Engineer: How does an antibody grip a site where basic side chains sit beside greasy ones? The target is a winged helix-turn-helix domain-containing protein from Lachnospiraceae.

Target: MPVHLASQFFTLLYLFQHLSWVLSQSAIYEAVWKEPGDKCGSAVVNVVSQIRRKIGDEYIETVVGSGYRFAG

Starting Fv: VH: EVKLEESGGGLVQPGGSMKLSCVASGITLGLSLMSWVRQSPEKGLEWVAEIKIGFLTAATHYAASVKGRFTISRDDSKSSVYLQMNNLRPEDTGIYYCTTDYIFTPDKRYWGQGTSLTVSS VL: DIVLTQSPASLAVSLGQRATISCRASESIDSDYTALTNWFQQRPGQPPKLLIYAASNLASGVPARFSGSGSGTDFSLNIHPMEEDDTAMYFCQQEYKKTVTFGGGTKLEIK

Predicted starting complex, target first:
């Protein structure tokens, strides 16, 4: 399965595996896309928005200036 | 492979009630955002209700025009989604589609063929 | 909530030419939170079919002659080259957290 099609699932899984940790966009990008985090652009923001659309917005918390964490 | 099949539509008088069903196969409902969307000549496509991904509890949301009158629910053991519609109005008339957004296939949306509801005196 | 205005309401395009359908949102979509903008095709007697998701991503099985673009308040669907099978209604859709809105639709036909 191409990484771009599975990125929603793998991003959710990565956040869950590190429950309560704040993970930066670049760290998420490196873990899921397997590319240097400075190439992230808007990819992680877009994928998190798509995940929140599907699961609800109470599970993934934005920590302004730092990144995201799985809170629920 | 994935199939959504709606049923339960028909003719009903204003103020009446109707329950729609959508049977899904080929997907895991707890990993799908499931929605009801209706269509009429007057209003085109109109989102009605959704139930989000979840196994024990899942968030639900409703269009303002149906809030308080309609209830979406899911029975994972029957692979089914329901729309209970109470206090029906003529403007609720239309074709009701069940549709899905499955977490493993963001490049696909599945729609049923629709079930027709007419609310008329 | 967001109102989506499609234009034109009806469009006739010669075979092989470009069709462009516009969708305007009543509020600017915040670029920090991805607008979940989608496009659907509906042929007579059939349910809608996904063409474009997340503004510009081609849905599974959709030919490369379809493309989507836009941000903020303005989004568009392009079809080039126009083919006979493209005669249908087209709808834009905005998904944002707790609400979902469709445009009024555009009827596209061969000139």
């Amino acid at each position: 399965m191409p990484v771009h099609l599975a990125s929603q699932f793998f991003t959710l899984l990565y956040l869950f595996q590190h429950l309560s940790w704040v993970l930066s966009q670049s760290a998420i990008y490196e873990a899921v896309w397997k590319e240097p985090g400075d190439k992230c652009g808007s990819a992680v923001v877009n994928v998190v928005s798509q995940i929140r659309r599907k699961i609800g917005d109470e599970y993934i918390e934005t920590v302004v200036g730092s990144g995201y964490r799985f809170a629920g | 492979e994935v199939k959504l099949e709606e049923s339960g539509g028909g003719l009903v008088q204003p103020g009446g009630s109707m329950k729609l069903s959508c049977v899904a196969s080929g997907i895991t409902l707890g990993l799908s955002l499931m929605s009801w969307v209706r269509q009429s000549p007057e209003k085109g496509l109109e989102w009605v209700a959704e139930i989000k991904i979840g196994f024990l509890t899942a968030a639900t949301h409703y269009a303002a025009s149906v809030k308080g009158r309609f209830t979406i629910s899911r029975d994972d053991s029957k692979s089914s989604v329901y729309l209970q519609m109470n206090n029906l109005r003529p403007e609720d008339t239309g074709i009701y589609y069940c549709t899905t957004d499955y977490i493993f296939t963001p490049d696909k949306r599945y729609w049923g063929q629709g079930t027709s509801l007419t609310v008329s005196s | 909530d967001i109102v989506l205005t499609q234009s034109p309401a009806s469009l006739a395009v010669s075979l092989g030419q470009r069709a462009t359908i516009s969708c305007r949102a009543s509020e600017s979509i915040d670029s920090d939170y991805t607008a979940l903008t989608n496009w659907f095709q509906q042929r007579p007697g059939q349910p809608p079919k996904l063409l474009i998701y997340a503004a510009s991503n081609l849905a599974s099985g959709v030919p490369a002659r379809f493309s989507g673009s836009g941000s903020g308040t303005d989004f568009s669907l392009n079809i080039h080259p126009m083919e006979e099978d493209d005669t249908a209604m087209y709808f834009c859709q905005q998904e944002y957290k707790k609400t979902v809105t469709f445009g009024g639709g555009t009827k596209l036909e061969i000139k």

Analyst: It has to accommodate both charge and hydrophobic surface. Every structure and binding effect here is computed, not measured. Numbering is sequential along each chain, and residues not marked heavy or light are the target's. Initially, heavy Glu50 and light Glu95 form salt bridges with Arg53, heavy Asp101 pairs with Lys54, and heavy Phe104 rests against Phe9.

Engineer: With that as the reference, do heavy Leu33Asp, light Leu36Glu and light Tyr53Ile make binding tighter, looser or the same?

Analyst: Far looser, by prediction, with no reliable pose. In the reference, heavy Leu33 lies against Arg53 and Lys54, light Leu36 against Gln50 and Arg53, and light Tyr53 grazes Leu5. Acids may seem suited to basic neighbours, but the leucines probably cover those side chains' hydrocarbon stems.

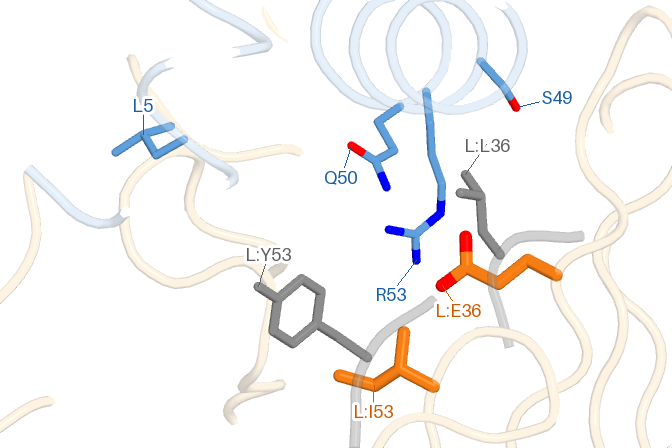
Light Leu36Glu and Tyr53Ile near target Leu5, Gln50 and Arg53, with old side chains gray, new ones orange and target residues blue. Dashes in these pictures mark polar contacts in a single prediction; the text follows the consensus of the predictions, so the two can differ.

Engineer: Do heavy Phe104Leu, light Asp32Glu and light Thr34Asn strengthen binding?

Analyst: Yes, stronger binding is predicted, and this becomes the reference. Heavy Leu104 keeps the Phe9 contact, light residue 32 shifts from brushing Val45 to brushing Ser49, and light residue 34 loses its backbone hydrogen bond to Ser49. These contacts don't explain the gain.

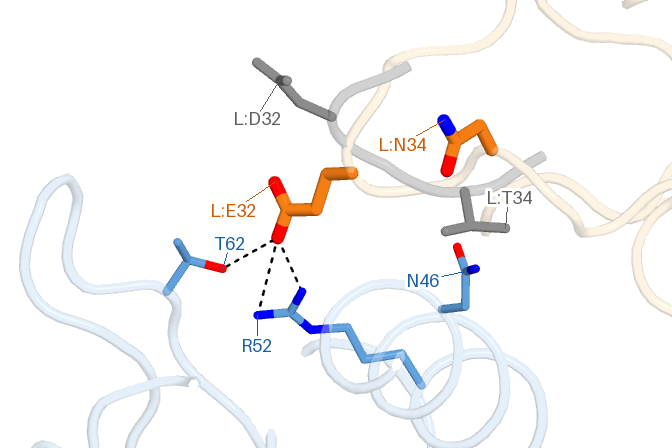
Light Asp32Glu and Thr34Asn with target Asn46, Arg52 and Thr62, the earlier binder overlaid on the new pose.

Engineer: Any benefit from heavy Phe55Asn and Tyr102Thr?

Analyst: No predicted benefit or harm, so the reference stays. Heavy residue 55 gives up its packing against Phe70, while heavy residue 102 only skims Lys54 either way. Neither ring seems essential.

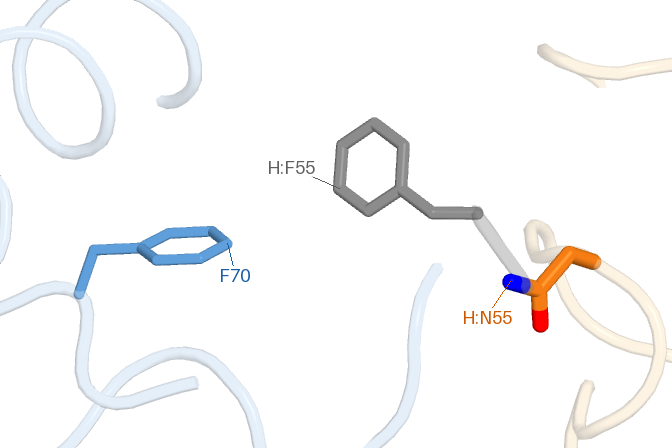
Heavy Phe55Asn beside target Phe70.

Engineer: If heavy Phe55Thr and light Tyr33Gly are made, does binding suffer?

Analyst: No, modelled binding improves, and both carry forward. Heavy residue 55 lets go of Phe70, and light residue 33 loses a faint touch on Ser49. Lost contacts leave the improvement unexplained.

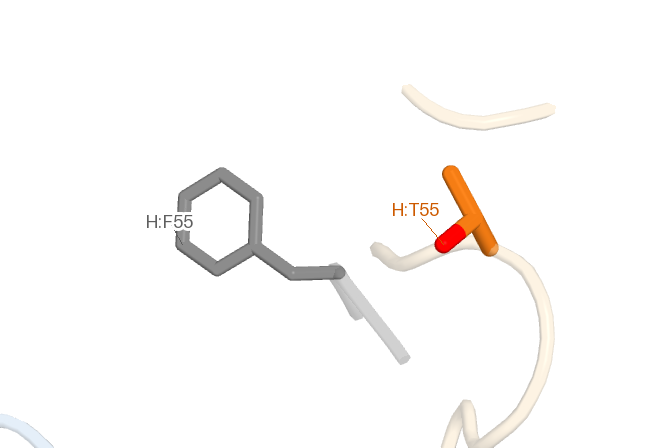
Heavy Phe55Thr, the earlier binder overlaid on the new pose, with no target residue near enough to draw.

Engineer: What's the verdict on heavy Ile103Pro and light Tyr53Arg?

Analyst: Strongly unfavourable in prediction, with no trustworthy pose; both are dropped. Heavy Ile103 packs against Lys54, and light Tyr53 grazes His4, Leu5 and Gln50. Proline may distort heavy CDR3, or arginine may suit this basic site poorly.

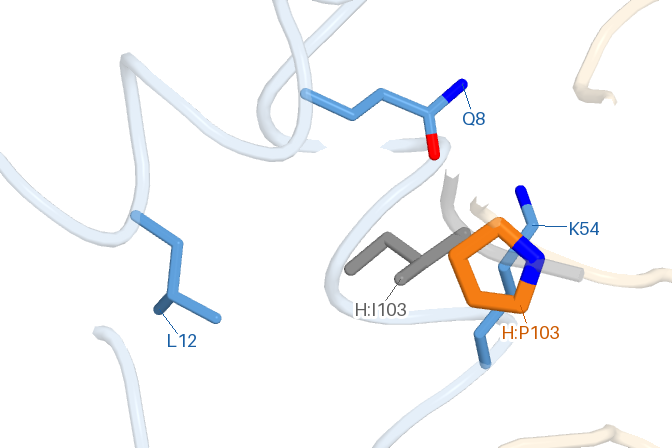
Heavy Ile103Pro near target Gln8, Leu12 and Lys54.

Engineer: Tighter, looser or the same with heavy Leu104Gly and Asp107Thr?

Analyst: Computed binding is much looser, so the reference holds. Packing of heavy residue 104 on Phe9 and heavy residue 107 on Leu5 dwindles to glancing contact. Glycine has no side chain to cover Phe9, which plausibly contributes.

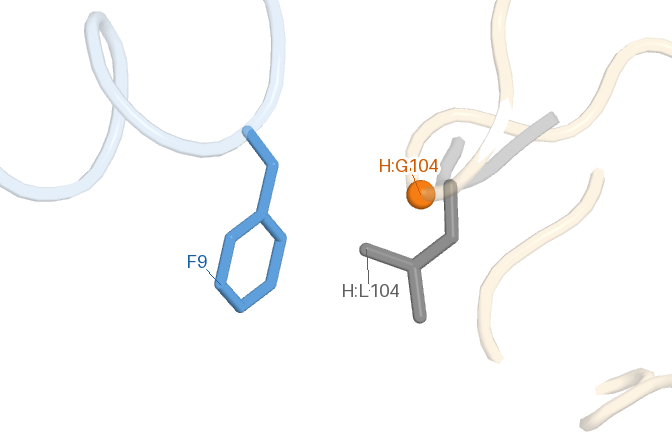
Heavy Leu104Gly beside target Phe9.

Engineer: Does binding get stronger with heavy Ile103Val, light Glu95Tyr and light Lys98Arg?

Analyst: No, predicted binding weakens sharply, no pose is dependable, and none is kept. Valine shortens a side chain lying against Lys54, and light Lys98 has no lasting contact to lose. Tyrosine cannot replace the salt bridge from light Glu95 to Arg53, making it a likely but unproven culprit.

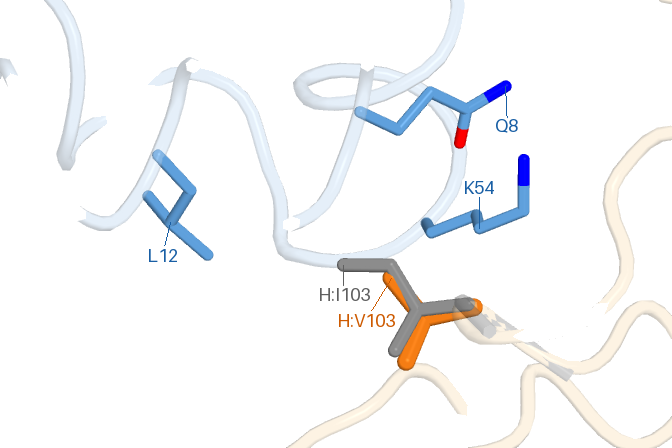
Heavy Ile103Val near target Gln8, Leu12 and Lys54.

Engineer: Is anything gained from heavy Glu50Trp with light Ser31Arg, Ala35Tyr and Glu95Asp?

Analyst: Nothing. The set is a large predicted liability, lacks a credible pose and is discarded. Both salt bridges to Arg53 are at stake, with one acid removed and the other shortened. Light Ser31 and Ala35 sit by Asn46, where bulkier replacements might also crowd the helix.

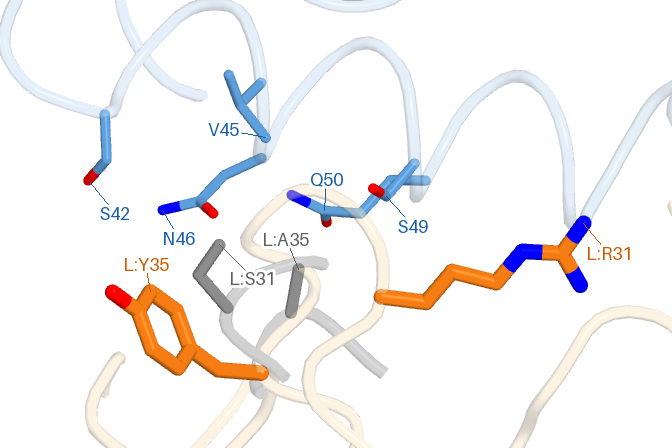
Light Ala35Tyr and Ser31Arg along target Ser42, Val45, Asn46, Ser49 and Gln50, the variant overlaid on the earlier pose.

Engineer: Would heavy Thr55Leu and Tyr102Ser hurt binding?

Analyst: No, it is expected to improve, giving a new reference. Where threonine makes no stable contact, heavy Leu55 nestles against Ile55, Tyr59 and Phe70, a hydrophobic patch that plausibly suits it. Heavy residue 102 still skims Lys54. Heavy Leu56 gains packing and a backbone hydrogen bond with Tyr59, and heavy Ile103 reaches Ile51, although heavy Pro106 leaves Leu5.

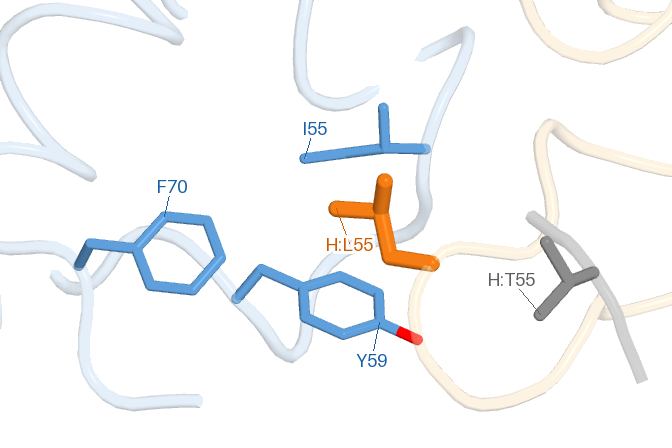
Heavy Thr55Leu with target Ile55, Tyr59 and Phe70, the earlier binder overlaid on the new pose.

Engineer: How do heavy Ile103Leu and light Lys98Asp fare?

Analyst: Neutral: predicted binding is about unchanged, as the reference remains. Heavy Leu103 retains Gln8, Ile51 and Lys54 but loses Phe9. Light residue 98, previously unengaged, forms a salt bridge with Arg53 but approaches the like-charged Asp57, so the effects may cancel.

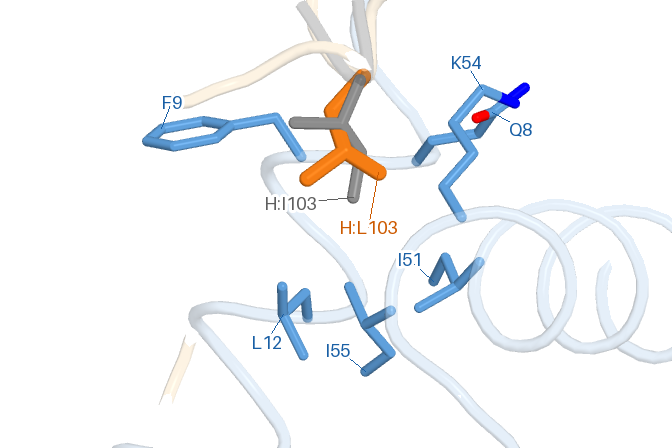
Heavy Ile103Leu among target Gln8, Phe9, Leu12, Ile51, Lys54 and Ile55.

Engineer: And heavy Ile103Leu with light Asp30Ser: tighter, looser or the same?

Analyst: About the same in the model, so neither is adopted. Heavy Leu103 again keeps its neighbours except Phe9, and light residue 30 has no persistent contact in either form. Leucine looks like an even trade for isoleucine.

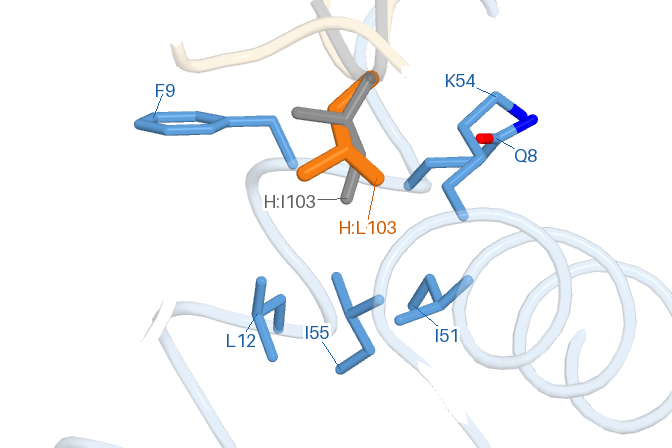
Heavy Ile103Leu facing target Gln8, Phe9, Ile51 and Lys54.

Engineer: Do heavy Ser102Tyr and Thr105Ser bring stronger binding?

Analyst: No, predicted binding roughly matches the reference, which stays. Heavy residue 102 skims Lys54 regardless, and heavy residue 105 loses a slight touch on Met1. Heavy Pro106 regains Leu5 as heavy Ile103 loses Ile51. Tolerating the tyrosine's return suggests that heavy Leu55 mattered more in their shared round.

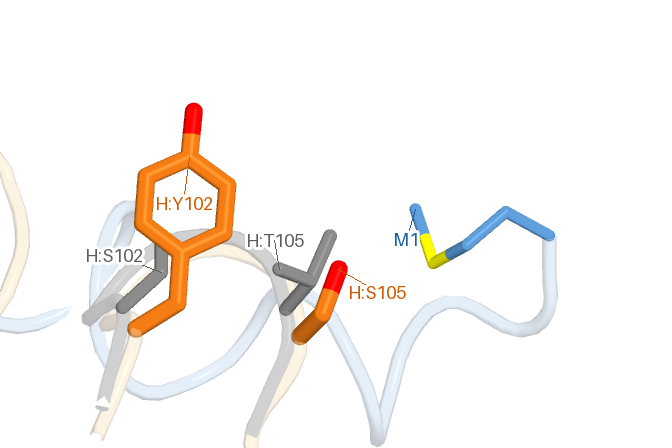
Heavy Ser102Tyr and Thr105Ser with target Met1.

Engineer: Any benefit from heavy Leu55Phe and Ile103Thr?

Analyst: None. They are a predicted liability and are set aside. Heavy Phe55 keeps Tyr59 and Phe70 but misses Ile55, and heavy Leu56 loses its hold on Tyr59. Smaller, polar heavy Thr103 retains only Lys54, giving up Gln8, Phe9 and Ile51. New contacts from heavy Leu31 to Phe9 and heavy Pro106 to Leu5 apparently don't compensate.

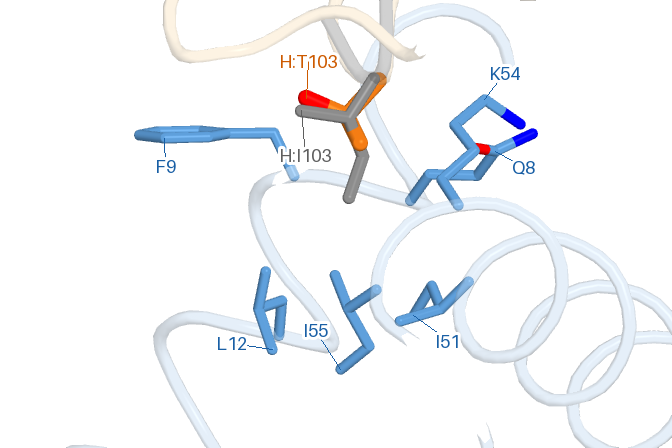
Heavy Ile103Thr among target Gln8, Phe9, Leu12, Ile51, Lys54 and Ile55.

Engineer: If heavy Leu56Arg and Ile103Leu join light Asn34Gly and Lys98Asp, does binding suffer?

Analyst: No, computed binding improves, and all enter the reference. Heavy Arg56 preserves the Tyr59 contacts and adds a hydrogen bond to the Gly72 backbone. Heavy Leu103 loses Phe9, which heavy Leu31 picks up. Light residue 34 stays unengaged, and light Asp98 sits near Asp57 without a salt bridge. Heavy Ile103Leu with light Lys98Asp is neutral in the earlier round, which points to the arginine or glycine without separating them.

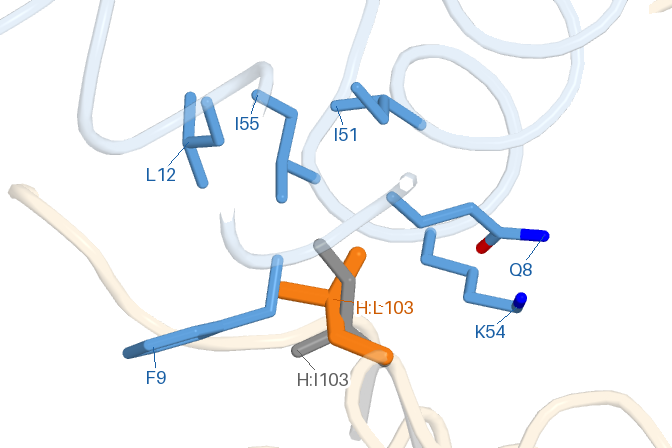
Heavy Ile103Leu amid target Gln8, Phe9, Ile51 and Lys54.

Engineer: What's the verdict on heavy Leu33Arg and Ile53Pro?

Analyst: Very unfavourable by prediction, with no convincing pose, so the reference stands. Arginine puts positive charge where heavy Leu33 covers Arg53 and Lys54. Heavy Ile53 packs against Lys54 and Ile55 and shares a backbone hydrogen bond with Lys54, which proline, lacking an amide hydrogen, could disrupt.

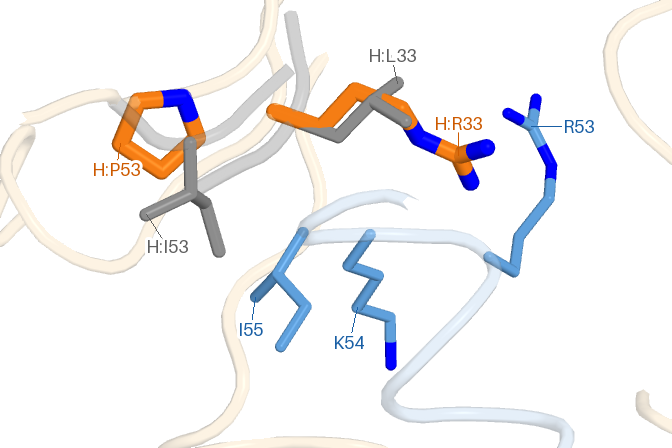
Heavy Ile53Pro and Leu33Arg by target Arg53, Lys54 and Ile55, the variant overlaid on the earlier pose.

Engineer: Which design is best overall?

Analyst: The reference that introduces heavy Arg56, predicted to bind far better than the start, with a confidently modelled interface. Its sequence is: VH: EVKLEESGGGLVQPGGSMKLSCVASGITLGLSLMSWVRQSPEKGLEWVAEIKIGLRTAATHYAASVKGRFTISRDDSKSSVYLQMNNLRPEDTGIYYCTTDSLLTPDKRYWGQGTSLTVSS VL: DIVLTQSPASLAVSLGQRATISCRASESIDSEGGALTNWFQQRPGQPPKLLIYAASNLASGVPARFSGSGSGTDFSLNIHPMEEDDTAMYFCQQEYKDTVTFGGGTKLEIK

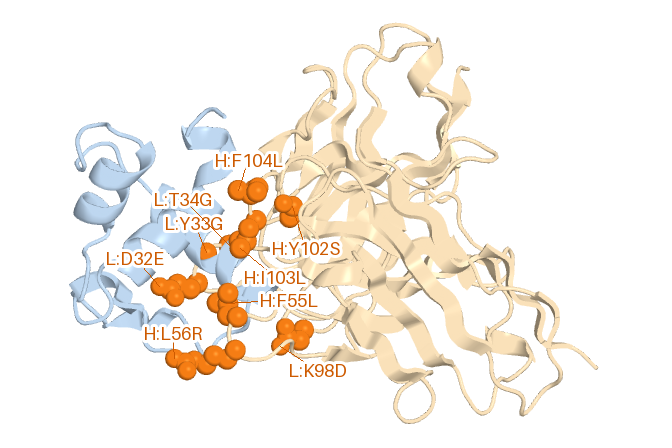
The final complex, target pale blue and binder pale orange, with side chains that differ from the start as orange spheres.

Engineer: So what does this target want?

Analyst: The predictions favour acids at the charged tips of Arg53 and Lys54, supplied by heavy Glu50, heavy Asp101 and light Glu95, with hydrophobic cover from heavy Leu33, heavy Ile53 and light Leu36. They favour leucine or isoleucine at heavy 103, leucine at heavy 104 against Phe9, and leucine at heavy 55 against Ile55 and Tyr59. At the edges, heavy Arg56 reaches Gly72, light Glu32 pairs with Arg52, and light Ser31 hydrogen-bonds to Ser49. Heavy 102 tolerates variety.

They disfavour charging the leucines over Arg53, disturbing its acid partners, shrinking heavy 103 or 104, and placing proline at heavy 53 or 103. Because mutations come in groups, each of these preferences is an inference.